# Mutating an antibody Fv against a bleomycin resistance protein

A surface that mixes aromatic and aliphatic side chains with acidic ones poses a chemical problem: a binder must cover the nonpolar groups without leaving the charges deprived of both water and partners. The site studied here, on the strands and loops of a bleomycin resistance protein from Bacteroidota, was such a surface.

Target sequence: MKCNKTIPILRIFDYDKAIEFYVNWLGFKIDWEYPLEKNSPVYIQVSLNGLELHLSEHHGDSAPGAHVYVDCVGLKEFHKEITAKNYKYNSPGLEETFHGTWAVTINDPFFNRITFNEERN

Starting Fv: VH: QVQLVQSGAEVKKPGASVKVSCKASGYTFTKYFINWVRQATGQGLEWMGWMNPEDGKTGYAQKFQGRVTMTRNTSISTAYMELSSLRSEDTAVYYCARMILIYKPGVEDKDDVWGQGTTVTVSS VL: QSVLTQPPSVSAAPGQKVTISCSGSSSLLGRNVVYWYQQLPGTAPKLLIYSDSKRASGIPDRFSGSKSGTSATLGITGLQTGDEADYYCGTVDLGPSPTFVFGGGTKLTVL

Predicted complex (target, then binder):
């Protein structure tokens, strides 16, 4: 068996709140949406600098409260960008960990968490 | 007017490759996905894959994975489908289509647009 | 055999009503919306219905779509000889790379 890519599926409950959080604040791009009519549960692929996520209103796709841990570079610049937007529901800190990394943990409106982590030095 | 115009008929030998072109006009090419669908004589429709002209990303039906490549040239608003290792059972009409299945934000035109079809004949 | 099952043929007289069924698994039709296509002889397919029941532009209201559970139905009333065609259902199969699947098709004969 050879694995090529991991795409986390996160449970969401409200399309507009997901877009406000992931796209308008964090700067994710919407790659595609489904279905065209919004009277059915929506399913969305979003991406940010190589990170791909699926956001699903389907109750069977994922449980709420998932935690995604992302190794990255350029975390200080990203933190500066999202802080400058003054998002009223979240103001995450840039934290120095005991393991010698920088970390930013962000909680979405659906109890999911994303931790961005960058090695120092 | 919105249209998709495909390249002409092809005759190929088994083992060869074919590349069909699909030129879009009358709309913003990069705003909509292009799908490829084929149909052998007297048979049903068979979806082959989609291609996002903006970034070139694709999704292929498992049957064609490893044999099909879908590409584009945005400067001339043209999509391409290449099928390799041709067999006689690949003899079919190949359509390109703007189908609104999965879609990009801000899409408001919900109409399908289909090319005229390209006949590919694979014979020994 | 297609993962979406349609009858191979149906027929009815002009002016009558016909229905064409499409059935699939709960992971396809129970989860996802259905599309319906018409293919007149020698032509490319044309979208009739999207999102289970919405008519595409220019499609007359004698064409209708519905879905209940894992079964979808295309209805055609006031049948005309020009409606003689092949009809396909289809749906998206969601995943890491979404795909699409057509049903096997139904030949409508207007007698």
């Amino acid at each position: 068996m050879k694995c090529n890519k991991t795409i986390p599926i996160l449970r969401i409950f409200d399309y507009d709140k997901a877009i406000e959080f992931y796209v308008n604040w964090l700067g994710f791009k919407i790659d595609w949406e489904y279905p065209l009519e919004k009277n059915s549960p929506v399913y969305i692929q979003v991406s940010l600098n190589g990170l791909e996520l699926h956001l699903s209103e389907h109750h069977g796709d994922s449980a709420p409260g998932a935690h995604v841990y992302v190794d990255c570079v350029g975390l200080k610049e990203f933190h500066k960008e999202i802080t400058a937007k003054n998002y009223k529901y979240n103001s995450p800190g840039l934290e120095e960990t005991f393991h010698g990394t920088w970390a930013v943990t962000i909680n979405d409106p659906f109890f999911n968490r994303i931790t961005f982590n960058e090695e120092r030095n | 007017q919105v249209q998709l115009v495909q390249s002409g008929a092809e005759v190929k030998k088994p083992g060869a490759s074919v590349k069909v072109s699909c030129k879009a006009s009358g709309y913003t090419f990069t705003k909509y996905f292009i799908n490829w669908v084929r149909q052998a004589t007297g048979q049903g429709l068979e979806w082959m894959g989609w291609m996002n002209p903006e970034d070139g990303k694709t999704g292929y039906a498992q049957k064609f994975q490893g044999r099909v490549t879908m590409t584009r040239n945005t400067s001339i608003s043209t999509a391409y489908m290449e099928l390799s290792s041709l067999r006689s059972e690949d003899t079919a009409v190949y359509y390109c289509a703007r189908m609104i299945l999965i879609y990009k934000p801000g899409v408001e035109d919900k109409d399908d647009v289909w090319g005229q079809g390209t006949t590919v004949t694979v014979s020994s | 055999q297609s993962v979406l099952t349609q009858p191979p043929s149906v027929s009815a007289a002009p002016g009558q009503k016909v229905t064409i069924s499409c059935s699939g698994s709960s992971s396809l039709l129970g989860r996802n919306v259905v599309y319906w296509y018409q293919q007149l002889p020698g032509t490319a397919p044309k979208l009739l219905i999207y999102s289970d029941s919405k008519r595409a532009s220019g499609i007359p209201d004698r064409f209708s779509g519905s879905k209940s559970g894992t079964s979808a139905t295309l209805g055609i009333t006031g049948l005309q000889t020009g409606d003689e065609a092949d009809y396909y259902c289809g749906t998206v199969d969601l995943g890491p790379s979404p795909t699409f699947v057509f049903g096997g098709g139904t030949k409508l004969t207007v007698l």

All structures and effects on binding were a prediction model's estimates, presumably reasonable but never measured. Each variant was made from, and compared with, the current lead, initially the starting Fv. Numbering is sequential along each chain; binder residues are marked VH or VL, and unmarked ones belong to the target.

## VH N52D

Replacing VH Asn52 in CDR-H2 with aspartate left predicted binding about the same. Neither the amide nor the acid kept a stable contact with the target. Elsewhere, VH Phe33 came to rest on Trp32, while the contacts of VH Tyr103 with Lys38 and VL Ser51 with Glu37 disappeared. The mutation was not kept.

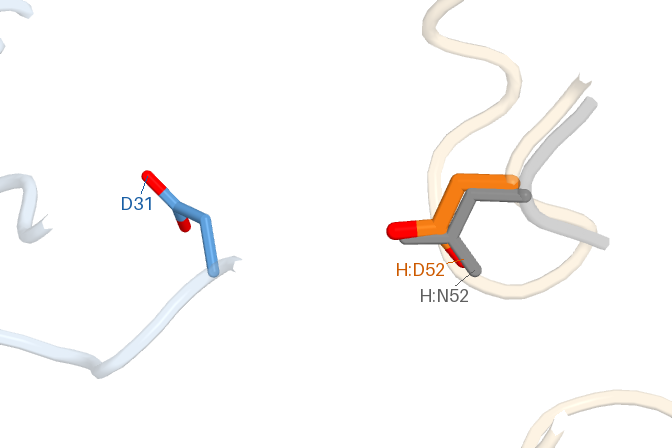
VH N52D near target Asp31, with the old side chain in gray, the new one in orange and the target in blue. Each close-up shows one of several predicted models, with close polar atoms joined by dashes; the description keeps to bonds found in a majority of the models.

## VH Y103A

The variant with alanine in place of VH Tyr103, in CDR-H3, was predicted to bind worse. The tyrosine had lain against Glu33, Pro35 and Leu36 and formed hydrogen bonds to Lys38 and the Pro35 backbone. Alanine retained only the main-chain hydrogen bond with Glu33, which suggested that backbone pairing was just part of this residue's contribution.

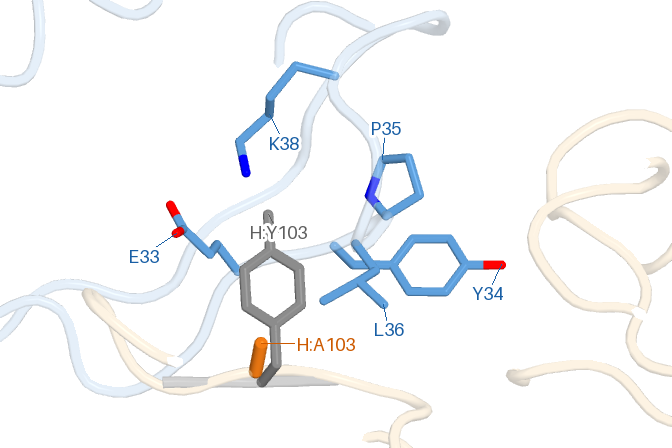
VH Y103A with target Glu33, Tyr34, Pro35, Leu36 and Lys38.

## VH Y103L

Leucine at VH position 103 was also predicted to bind worse than tyrosine. It preserved the backbone pairing and the contact with Leu36, and VH Phe33 gained a contact with Trp32. However, packing against Glu33 and Pro35 was lost along with the side-chain hydrogen bonds. Aliphatic bulk apparently could not replace a ring tipped with a hydroxyl.

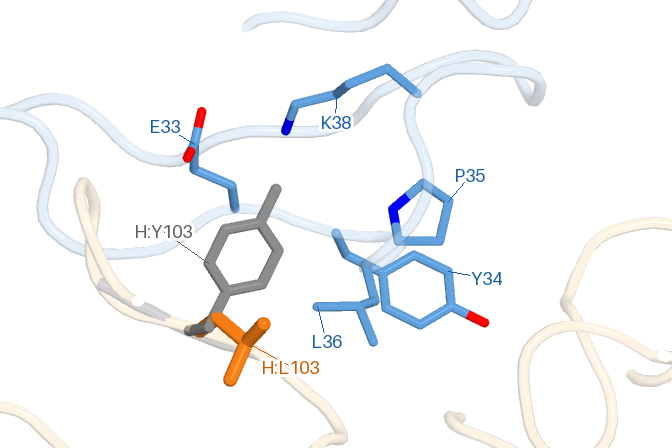
VH Y103L with target Glu33, Tyr34, Pro35, Leu36 and Lys38.

## VH P105F

When VH Pro105 in CDR-H3 became phenylalanine, the Fv was predicted to bind far worse. Proline had rested on Ile30, whereas the variant could not be placed reliably on the target. The larger ring may not have fitted, or the loop may have needed proline's backbone constraint.

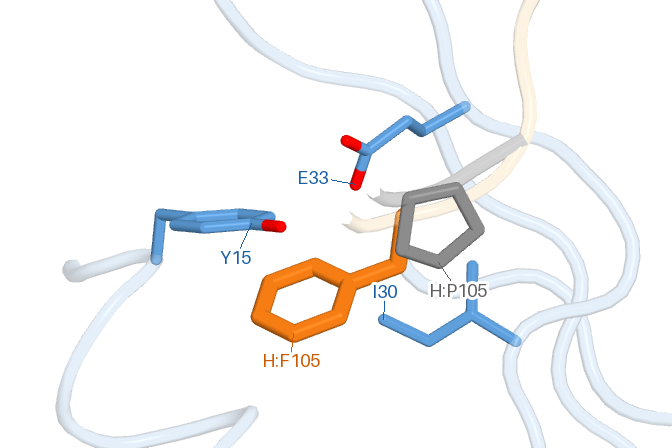
VH P105F with target Tyr15, Ile30 and Glu33.

## VH E54D

Shortening VH Glu54 in CDR-H2 to aspartate made no appreciable difference to predicted binding. The charge was conserved, and neither residue engaged the target consistently.

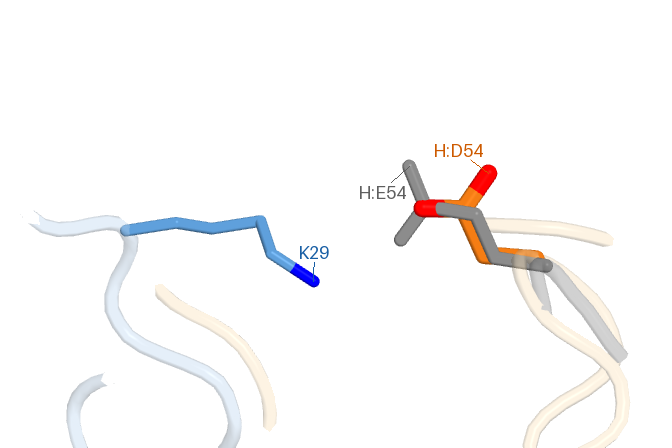
VH E54D near target Lys29.

## VH D55E

Lengthening the neighbouring VH Asp55 to glutamate gave a variant predicted to bind about as well as the current lead. Aspartate had only grazed Lys29 and glutamate found no lasting partner, so little seemed to be at stake. The starting Fv remained the current lead.

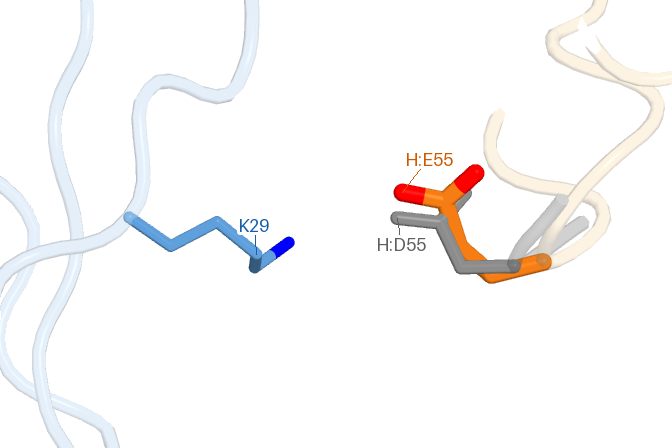
VH D55E near target Lys29.

## VL L94F

Phenylalanine in place of VL Leu94, in CDR-L3, was predicted to bind worse. Leucine had packed against Tyr34 and Tyr43; phenylalanine kept both and also reached Trp32. These contacts did not explain the loss, although a rigid ring may have sat awkwardly among the target's aromatic residues.

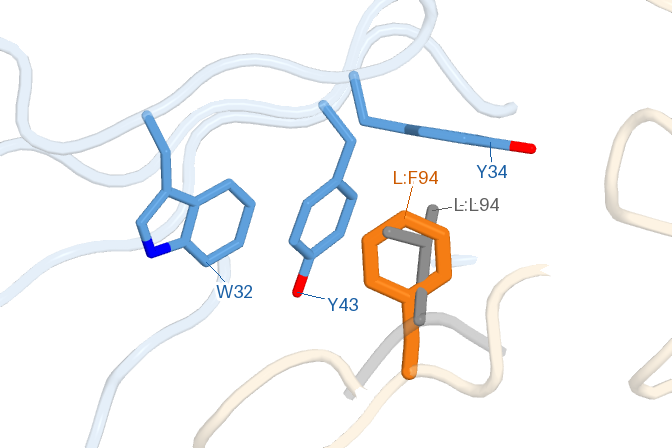
VL L94F with target Trp32, Tyr34 and Tyr43.

## VH V107I

With isoleucine replacing VH Val107 in CDR-H3, the Fv was predicted to bind better and became the current lead. Valine had made no persistent contact, while isoleucine just brushed Leu36. The extra carbon may have extended the nonpolar cover of that leucine or steadied the loop, but so light a contact was an incomplete explanation.

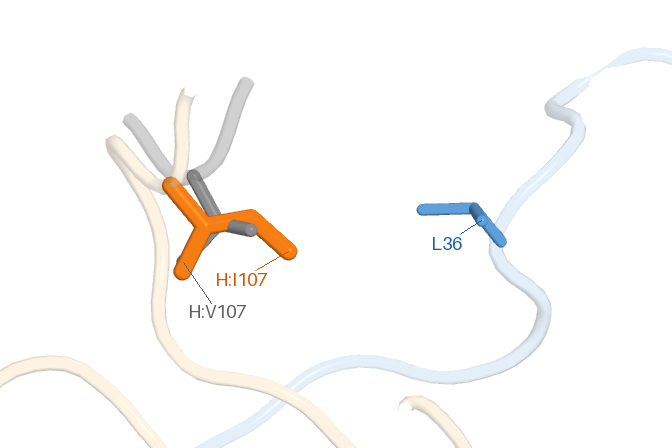
VH V107I near target Leu36.

## VH I102R

Introducing arginine at VH Ile102, in CDR-H3, made predicted binding far worse. Isoleucine had nestled against Trp32 and Tyr34, and with arginine no dependable arrangement of the complex emerged. A long, charged side chain was probably hard to accommodate and costly to dehydrate against these rings.

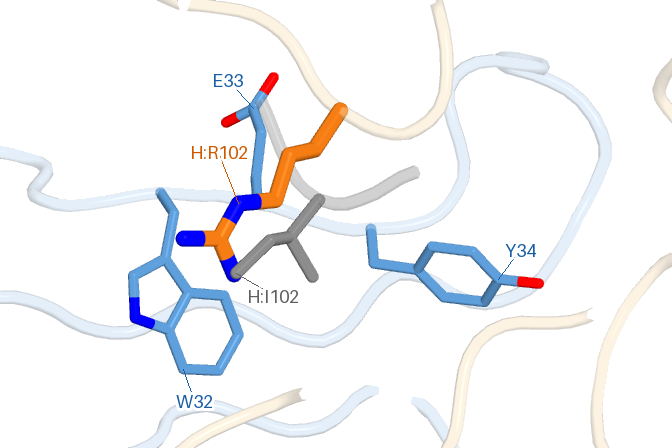
VH I102R with target Trp32, Glu33 and Tyr34.

## VH I102V

Trimming VH Ile102 to valine produced a variant predicted to bind worse. Valine still touched Trp32 and Tyr34, but VH Tyr103 lost its packing and hydrogen bond with Pro35, and VL Ser51 parted from Glu37. The full volume of isoleucine may therefore have helped to seat the surrounding interface.

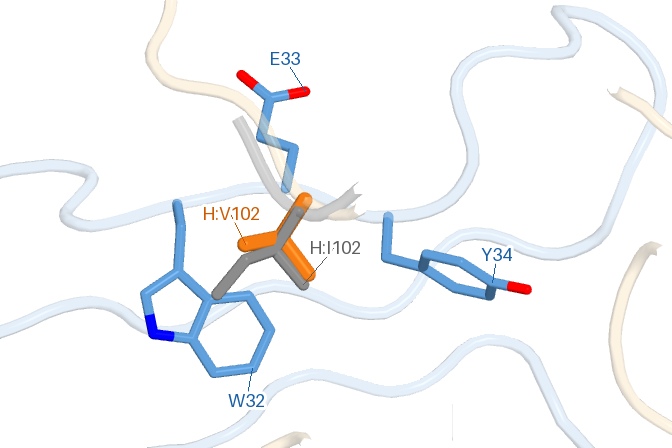
VH I102V with target Trp32, Glu33 and Tyr34.

## VL R31Y

Exchanging VL Arg31 in CDR-L1 for tyrosine left predicted binding essentially unchanged. Both residues lay against His58, while the salt bridge to Asp61 gave way to packing and a hydrogen bond. Hydrogen bonds also appeared from VH Tyr103 to Glu33 and from VL Asn32 to Tyr34, and VL Leu94 reached Trp32. These gains may merely have offset the lost charge pair, and arginine was retained.

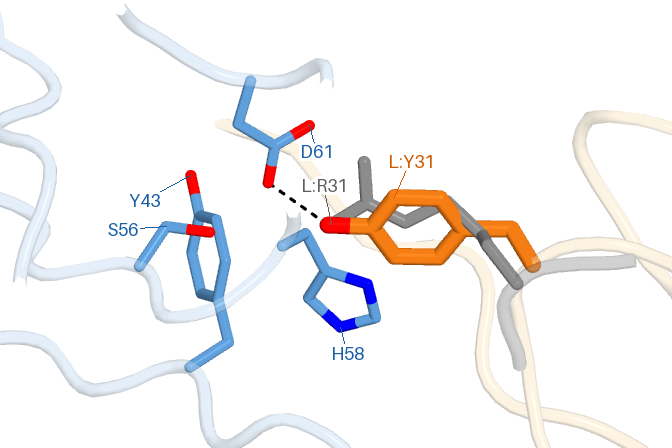
VL R31Y with target Tyr43, Ser56, His58 and Asp61.

## VL L94D

The variant carrying aspartate instead of VL Leu94 was predicted to bind better, and the mutation joined VH V107I in the current lead. Leucine's packing against Tyr34 and Tyr43 was replaced by a hydrogen bond to Tyr34. VL Pro98 now met that tyrosine too, and VH Tyr103 gained a hydrogen bond to Glu33. In exchange, VL Val33 lost its packing and backbone hydrogen bond with Tyr34, and VL Lys54 left Glu37. Together with the phenylalanine result, this suggested that a small acceptor for the tyrosine hydroxyl suited the position better than nonpolar bulk.

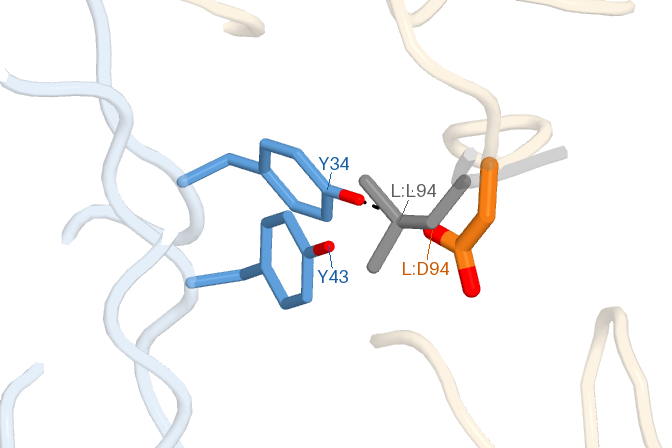
VL L94D with target Tyr34 and Tyr43.

## VH Y103R

Arginine in place of VH Tyr103 was predicted to bind worse. It kept the backbone pairing, formed a salt bridge with Glu33 and hydrogen-bonded to the main chain of Pro35 and Leu36. Yet it no longer packed against Pro35, and both VH Ile100 and VH Lys110 withdrew from Leu36. The new polar bonds seemingly did not repay the lost packing.

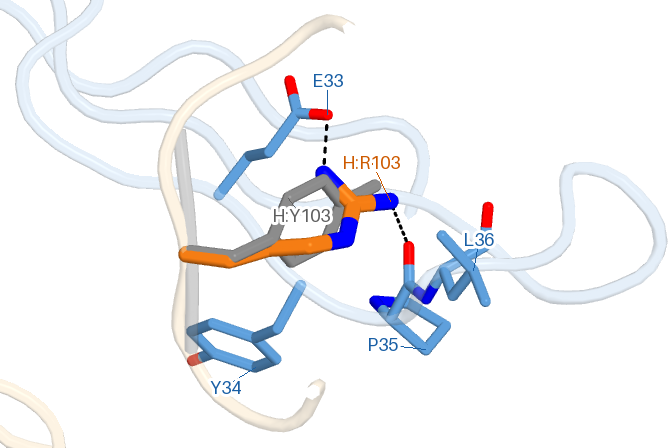
VH Y103R with target Glu33, Tyr34, Pro35 and Leu36.

## VH I102K

With lysine replacing VH Ile102, the Fv was predicted to bind far worse. Where isoleucine had fitted against Trp32 and Tyr34, lysine yielded no trustworthy model of the complex. This echoed arginine and supported the inference that the position did not tolerate a long cationic side chain.

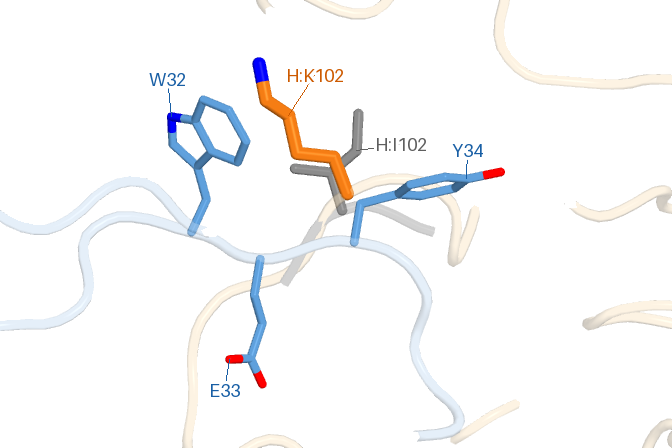
VH I102K with target Trp32, Glu33 and Tyr34.

## VL V33Y

Enlarging VL Val33 in CDR-L1 to tyrosine gave a variant predicted to bind far worse. In the current lead, valine touched only Pro35. Tyrosine kept that contact, reached Glu37 and Ser40, hydrogen-bonded to the latter and restored the backbone bond to Tyr34, while VL Lys54 formed a salt bridge with Glu37. The richer contacts did not account for the outcome; crowding by the ring was one possible cause.

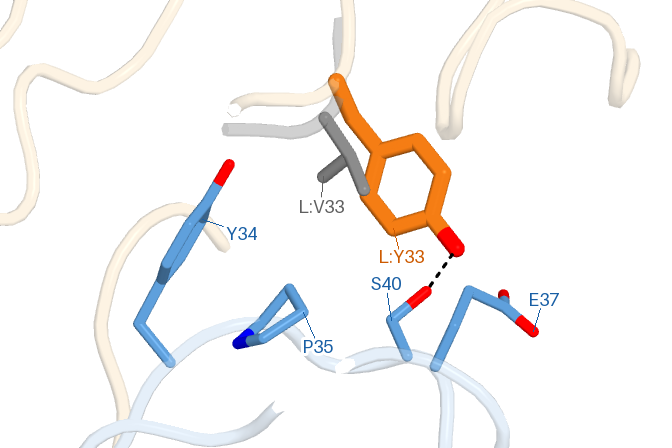
VL V33Y with target Tyr34, Pro35, Glu37 and Ser40.

## VL S97T

Threonine in place of VL Ser97, in CDR-L3, was predicted to bind better and was carried forward. Neither residue made a sustained contact with the target, so the interface offered no direct explanation. The branched side chain may have restrained the loop beside VL Pro98.

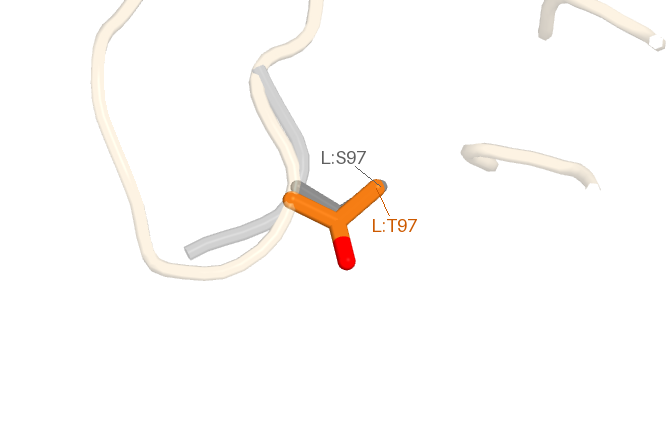
VL S97T, with no target residue close enough to be drawn.

## VH V107I/VL L94D/VL S97T

The best design overall combined these three mutations and was predicted to bind far better than the starting Fv, with a confidently modelled interface.

Final Fv: VH: QVQLVQSGAEVKKPGASVKVSCKASGYTFTKYFINWVRQATGQGLEWMGWMNPEDGKTGYAQKFQGRVTMTRNTSISTAYMELSSLRSEDTAVYYCARMILIYKPGIEDKDDVWGQGTTVTVSS VL: QSVLTQPPSVSAAPGQKVTISCSGSSSLLGRNVVYWYQQLPGTAPKLLIYSDSKRASGIPDRFSGSKSGTSATLGITGLQTGDEADYYCGTVDDGPTPTFVFGGGTKLTVL

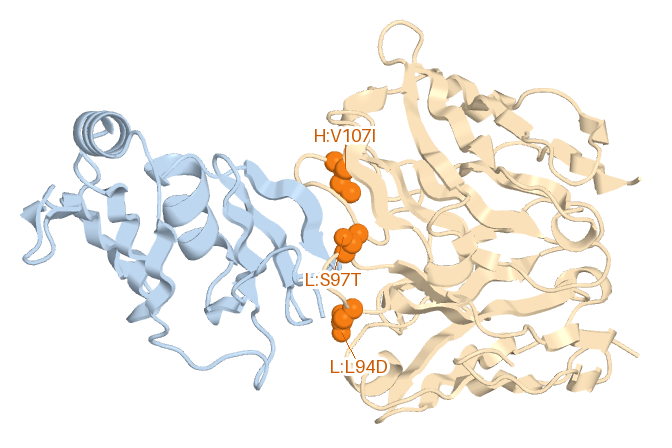
The whole final complex, with the target in pale blue, the binder in pale orange and the side chains that differ from the start as orange spheres.

## What the target asked of a binder

The predictions favored an interface centred on the target's stretch from Trp32 to Glu37. In CDR-H3, this called for isoleucine at VH 102 against Trp32 and Tyr34, and proline at VH 105 against Ile30. At VH 103 it called for tyrosine, which paired with the Glu33 backbone and covered Pro35 as no tested replacement did. VH Phe33, VH Trp50 and VL Pro98 gathered around Trp32 in the final model, and VH Ile100, VH Lys110 and VL Tyr50 around Leu36, although none of these was mutated.

At VL 94, the predictions preferred a small hydrogen-bond acceptor facing Tyr34, while either arginine or tyrosine at VL 31 could partner Asp61. They also rewarded small enlargements at VH 107 and VL 97, where direct contact was faint or absent, but were indifferent to the conservative CDR-H2 mutations. They argued against long cations or reduced volume at VH 102, replacing VH Tyr103, and aromatic rings at VH 105, VL 33 or VL 94, even where a ring added contacts.